Scientist: What surface does this antibody Fv cover on its target, a putative Pseudomonas lipoprotein? Here are the sequences.

Target: MHVNGNKPAWNVNVSGKGMVLEREGLAPLALPYVEEKLPDGSFSVSSEANNQRIEIWVAPQRCVDSVNGSVQHLTAELRINGQAQRGCGYYGGSRDE

Starting antibody: VH: EVQLQQSGPVLVKPGASVKISCKASGYTFTGRSMHWVRQSNGKSLEWIGRIGPADGSTSYKHNFKDKASLTVDKSSSTAYMELHSLTSEDSAVYYCARNNLWYWGQGTTLTVSS VL: QAVVTQESALTTSPGETVTLTCRSSTGAITEYNSVNWVQEKPDHLFTGLIAGTKWRGPGVPARFSGSLIGDKAALTITGAQTEDEAIYFCALDPNNRIVFGGGTKLTVL

Folding the sequences together gives this model.
Amino acid sequence: MHVNGNKPAWNVNVSGKGMVLEREGLAPLALPYVEEKLPDGSFSVSSEANNQRIEIWVAPQRCVDSVNGSVQHLTAELRINGQAQRGCGYYGGSRDE
Amino acid sequence: EVQLQQSGPVLVKPGASVKISCKASGYTFTGRSMHWVRQSNGKSLEWIGRIGPADGSTSYKHNFKDKASLTVDKSSSTAYMELHSLTSEDSAVYYCARNNLWYWGQGTTLTVSS
Amino acid sequence: QAVVTQESALTTSPGETVTLTCRSSTGAITEYNSVNWVQEKPDHLFTGLIAGTKWRGPGVPARFSGSLIGDKAALTITGAQTEDEAIYFCALDPNNRIVFGGGTKLTVL
Repeated sequence: MHVNGNKPAWNVNVSGKGMVLEREGLAPLALPYVEEKLPDGSFSVSSEANNQRIEIWVAPQRCVDSVNGSVQHLTAELRINGQAQRGCGYYGGSRDE
Repeated sequence: EVQLQQSGPVLVKPGASVKISCKASGYTFTGRSMHWVRQSNGKSLEWIGRIGPADGSTSYKHNFKDKASLTVDKSSSTAYMELHSLTSEDSAVYYCARNNLWYWGQGTTLTVSS
Repeated sequence: QAVVTQESALTTSPGETVTLTCRSSTGAITEYNSVNWVQEKPDHLFTGLIAGTKWRGPGVPARFSGSLIGDKAALTITGAQTEDEAIYFCALDPNNRIVFGGGTKLTVL
């Protein structure tokens, strides 16, 4: 799964090996995570590192990327210590061009 | 199924310390913060602090900095709260609650009585 | 120091829609904040209903929804049931610290 947002720029890749968070101007974080399945096909992925709580909230809803205008199939929120940032996401594929 | 099982009720005299346990199961213990909350007079909730079980990092509400000490034992998936220098004002029900607050322990009643 | 304010009590009837609100003394609650809603039933039974302002927890019935209304967070129960009689707390989570509201006693008659 890949999710990303803008202003500020962030992206997260979630796989069986872990969660990788990238933010503008900061070193990448590679983290283990706990997933929780939520109603209506939604889910959350969370981890804690360096006294920060990092959460990704995902719903299977259409989302338009605010920078490139592409239509993606997931809405996402990145929450760091309770502070929310919006984004879009997709499962696999398109990052492998 | 996520479960949080707390230690039983405690009756102590003023000036004592107590240690309350919260044993977690049904999830990766190191993946989620544990919060501690008290309920006084059967009504108001007050956040005491949190612990990140992976690195043991803590945060406390200001008035609990010298009252409470949070620790974990990763090998037993157990969080602990030690309360110091108890007074009758510390009599309450104490809860552990896992982030994102969906799962709570059953509570531990603390009675501080002369 | 933030003070989180809720209605002290509300009364509704089975099948009606009721909305509980949560206000912060430090300013408007916005989409960039995180609000949790927690239910207390008799015998100190606490369960979380909503996290991240709008996200329903595992196994939480669809009649519970979280939202923003103006400058407040809201918990809406669409089609209240008698088992929904409980105390409901909102909790603000600014910067990994939690501030609870005073709780709303919901009566379903």

Colleague: It covers several strands and adjoining loops, where hydrophobic side chains lie among charged and polar ones. The structures and binding changes all come from computation, not measurement. Numbering runs sequentially along each chain, and antibody residues are marked heavy or light. Each step is compared with the parent sequence, the best design so far.

Scientist: What does heavy S57K/W102F do?

Colleague: It is predicted to stabilize the complex and becomes the parent sequence. In CDR-H2, serine's hydrogen bond to target N51 gives way to a glancing lysine contact. In CDR-H3, the smaller phenylalanine keeps tryptophan's contact with target W57 but loses E36 and L38. These losses do not explain the gain, and neither mutation can be credited alone.

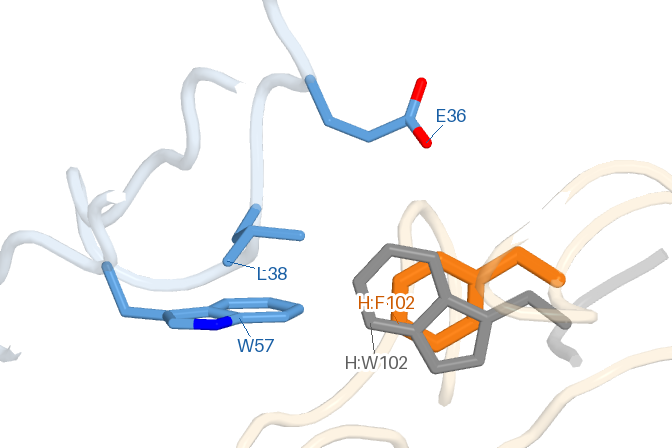
Heavy W102F, with the old side chain gray, the new one orange, and target E36, L38 and W57 blue. In every panel, a dashed line is a polar contact in that particular model; the text goes by what most predictions agree on, which may be fewer bonds.

Scientist: And heavy Y27P, in CDR-H1?

Colleague: Predicted stability is about the same, so the parent sequence stays. Neither residue engages the target steadily. Nearby, heavy T28 takes over from heavy R32 against target V34.

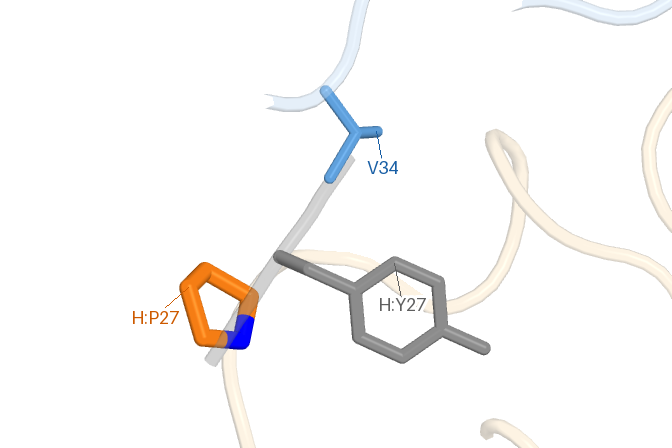
Heavy Y27P with target V34.

Scientist: How does light W55V/N96Q fare?

Colleague: The pair is predicted to destabilize the complex greatly and is dropped. In the parent, the CDR-L2 tryptophan lies against target W57, V58 and A59 and hydrogen-bonds to E77, while the CDR-L3 asparagine bonds to target N81. Valine lacks the broad ring and its hydrogen-bond donor, a plausible cost, but the mutant cannot be placed reliably and either mutation could be responsible.

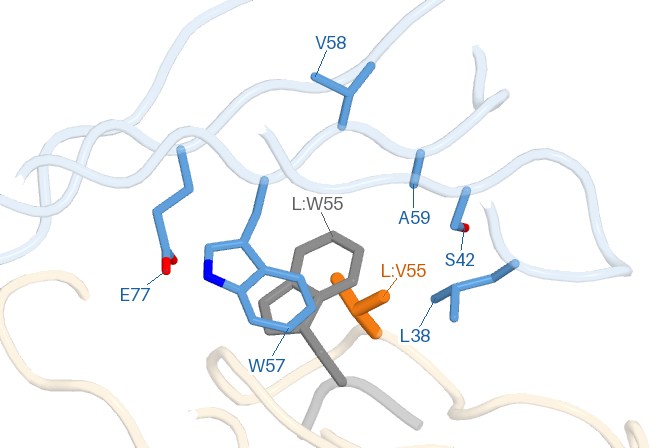
Light W55V with target W57, V58, A59 and E77.

Scientist: What about heavy R32Y?

Colleague: This is predicted to stabilize the complex and is carried forward. The CDR-H1 tyrosine keeps arginine's contact with target V34, giving up a salt bridge to E36 and a hydrogen bond to S46. Heavy T28 also meets target V34, and heavy K57 bonds to target N50. Better burial of the hydrophobic valine may outweigh the lost polar contacts.

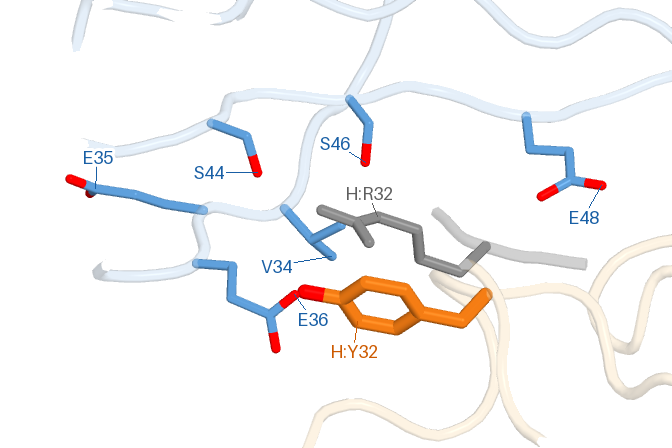
Heavy R32Y with target V34, E36 and S46.

Scientist: Does light N95S change anything?

Colleague: Modelled stability hardly moves, and it is not kept. Both side chains at this CDR-L3 position only graze target N81, so there seems little to gain or lose.

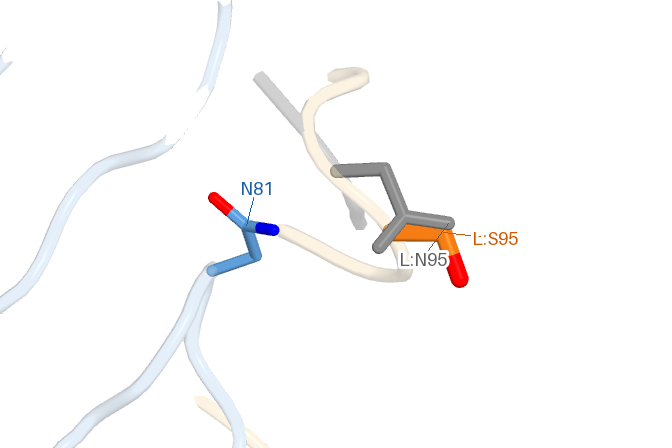
Light N95S with target N81.

Scientist: What happens with heavy G31P/N99H?

Colleague: A large destabilization is predicted, so the parent sequence stands. Proline in CDR-H1 rests against target V34, which glycine only brushes. Histidine in CDR-H3 retains the contact with target R53 and adds a hydrogen bond to E55. Those contacts do not explain the result. Backbone strain from proline or crowding by histidine is possible, but this step cannot separate them.

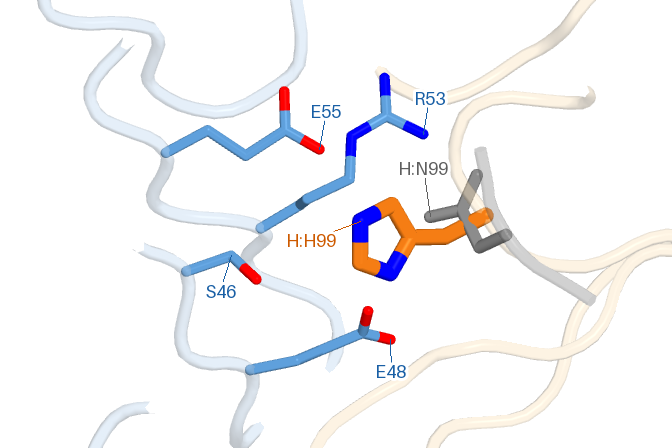
Heavy N99H with target R53 and E55.

Scientist: And light P58L, in CDR-L2?

Colleague: It is predicted to be roughly neutral and is left out. Leucine keeps proline's contact with target L38 but loses E36. Elsewhere, heavy F102 reaches target L38 while light A51 leaves target W57, so the changes may cancel.

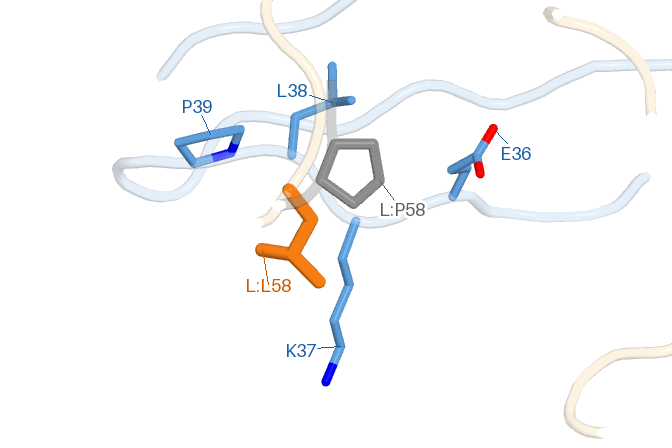
Light P58L with target E36 and L38.

Scientist: What comes of light P94W?

Colleague: The mutation is predicted to stabilize the complex and joins the parent sequence. The CDR-L3 proline has no consistent target contact, and tryptophan only skims target N81, so direct contact explains little. The benefit may be indirect: heavy K57 shifts from target N50 to N51, and heavy N99 now hydrogen-bonds to target R53.

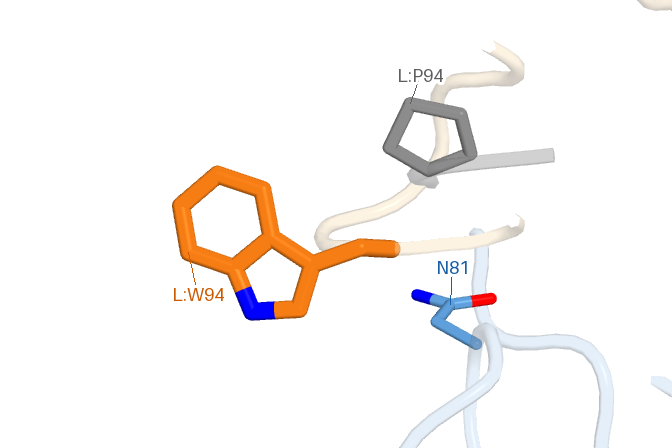
Light P94W with target N81.

Scientist: How about light R56Y?

Colleague: That is predicted to destabilize the complex severely, so arginine stays. From CDR-L2, it lies against target P39 and forms a salt bridge with D40. Neutral tyrosine cannot replace that charge pair and makes only faint contact with target L38 and P39. Light N33 and S34 also lose hydrogen bonds to target R79, suggesting that the disruption spreads.

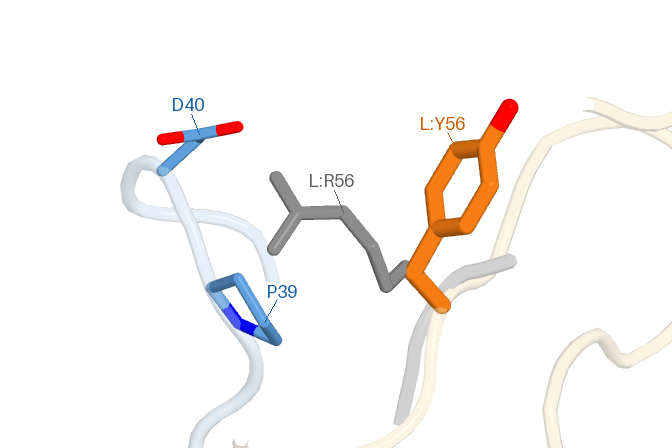
Light R56Y with target P39 and D40.

Scientist: What does light S34A do in CDR-L1?

Colleague: The prediction is essentially unchanged, and serine is retained. Its hydrogen bonds to target R79 and G82 give way to alanine's close contact with both. A small side chain that fits may serve about as well as those bonds.

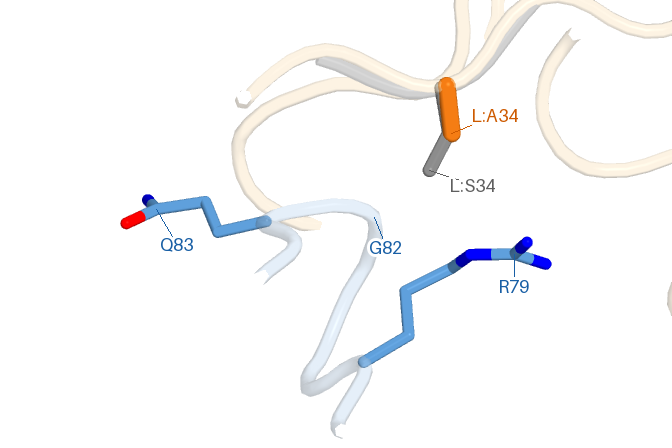
Light S34A with target R79 and G82.

Scientist: And light G52K?

Colleague: It is predicted to destabilize the complex sharply and is discarded. This CDR-L2 glycine hydrogen-bonds through its backbone to target R79. No dependable arrangement emerges for the mutant, but a long, positive side chain could crowd the site and repel that arginine.

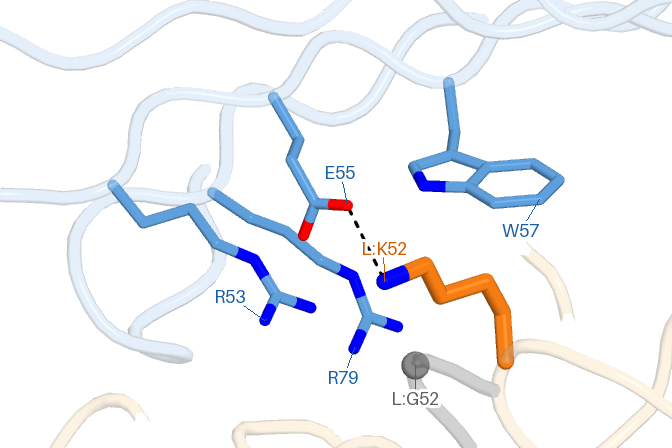
Light G52K with target R53, E55, W57 and R79.

Scientist: What is the effect of heavy S33T?

Colleague: Little change in stability is predicted, so the parent sequence holds. Threonine in CDR-H1 still meets target R53 but loses serine's hydrogen bonding to E48. A regained bond from heavy K57 to target N50 may help compensate.

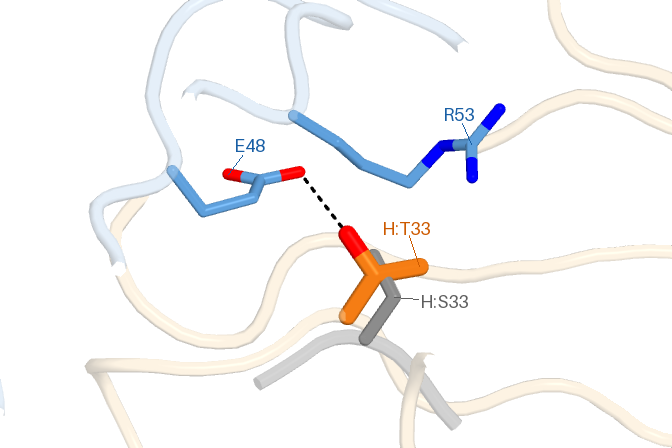
Heavy S33T with target E48 and R53.

Scientist: Suppose heavy T58H/light G57M come together?

Colleague: The complex is expected to be about as stable, and neither is kept. Both original residues make only marginal contact. The CDR-H2 histidine bonds through its backbone to target N51, and the CDR-L2 methionine settles against target L38 and W57. However, heavy N100 and F102 lose contact with that tryptophan, so new packing may merely replace old.

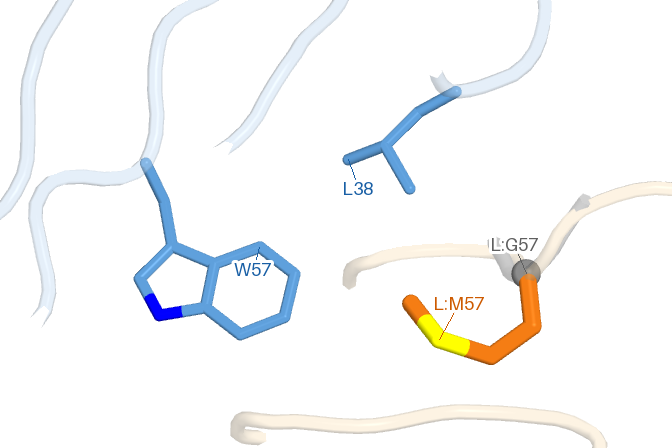
Light G57M with target L38 and W57.

Scientist: And heavy T58L alone?

Colleague: It also comes out neutral in the prediction and is set aside. Leucine, like threonine, scarcely reaches target N51, so its hydrophobic surface probably has little to cover.

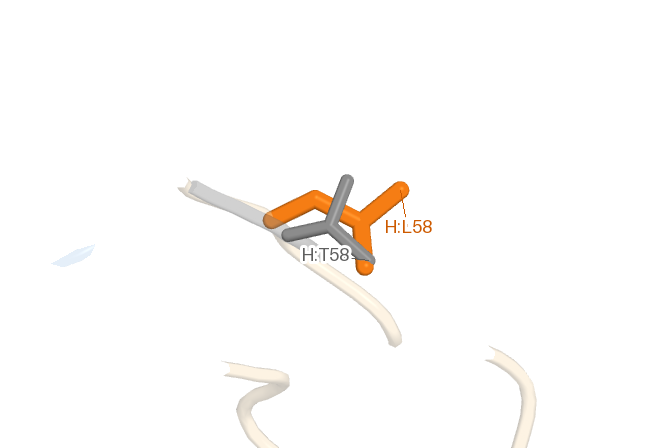
Heavy T58L, with no target residue close enough to draw.

Scientist: Where does light S34D/W55Y lead?

Colleague: It is predicted to destabilize the complex greatly and is rejected. The parent's serine bonds to target R79 and G82, and its tryptophan spans target S42, W57, V58, A59 and E77. The mutant's placement is too uncertain to describe. Aspartate may fit poorly against the target backbone, or tyrosine may cover too little, but neither is isolated.

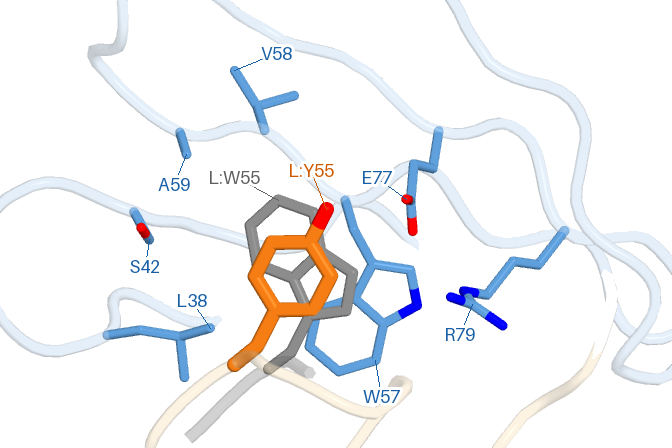
Light W55Y with target S42, W57, V58, A59 and E77.

Scientist: What about light Y32D?

Colleague: Computed stability stays about level, so it is not adopted. This CDR-L1 position keeps its backbone hydrogen bond to target A84, and aspartate adds a salt bridge to target R86. The cost of stripping water from the charges may offset that, as may hydrogen bonds lost elsewhere to target E55 and N51.

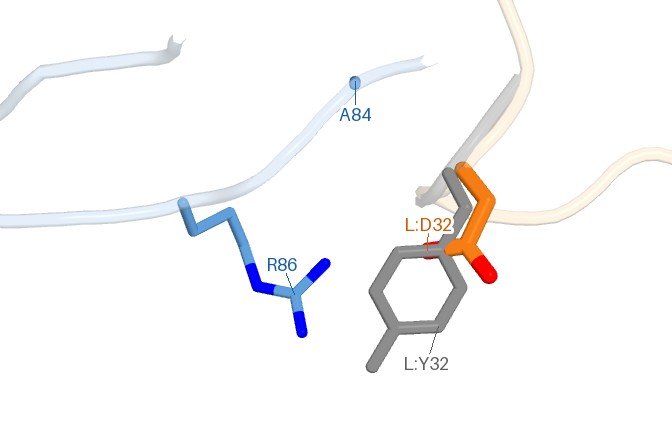
Light Y32D with target A84 and R86.

Scientist: Which design is best overall?

Colleague: The one carrying heavy R32Y/S57K/W102F and light P94W. Its interface is confidently modelled, and its complex is predicted to be far more stable than the starting one.

Its sequences are: VH: EVQLQQSGPVLVKPGASVKISCKASGYTFTGYSMHWVRQSNGKSLEWIGRIGPADGKTSYKHNFKDKASLTVDKSSSTAYMELHSLTSEDSAVYYCARNNLFYWGQGTTLTVSS VL: QAVVTQESALTTSPGETVTLTCRSSTGAITEYNSVNWVQEKPDHLFTGLIAGTKWRGPGVPARFSGSLIGDKAALTITGAQTEDEAIYFCALDWNNRIVFGGGTKLTVL

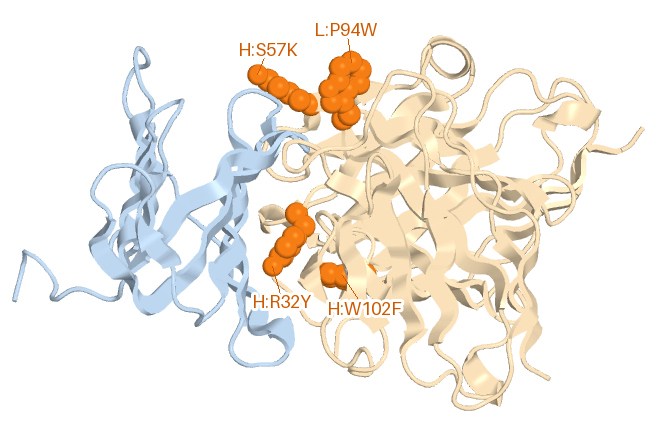
The final complex, with the target pale blue, the antibody pale orange and the mutated side chains as orange spheres.

Scientist: So what does this target want from a binder?

Colleague: The predictions favor preserving CDR-L2: positive light R56 facing target D40, tiny light G52 beside target R79, and probably the broad ring of light W55 over target W57, though that is only mutated in pairs. Light position 34 accepts small serine or alanine, and backbone hydrogen bonds from the light chain engage target N81, G82 and A84.

They also favor aromatic heavy Y32 against target V34, heavy K57 and F102 taken together, and light W94 for less clear reasons. The modelled interface matches charges too, pairing heavy R98 with target E36, heavy R50 with target E48, light K54 with target E77 and light D93 with target R53.

They argue against lysine at light 52, tyrosine at light 56, the heavy G31P/N99H pair, and both pairs that replace light W55. An added salt bridge or hydrophobic contact does not ensure a predicted gain, especially when other contacts are lost along with it.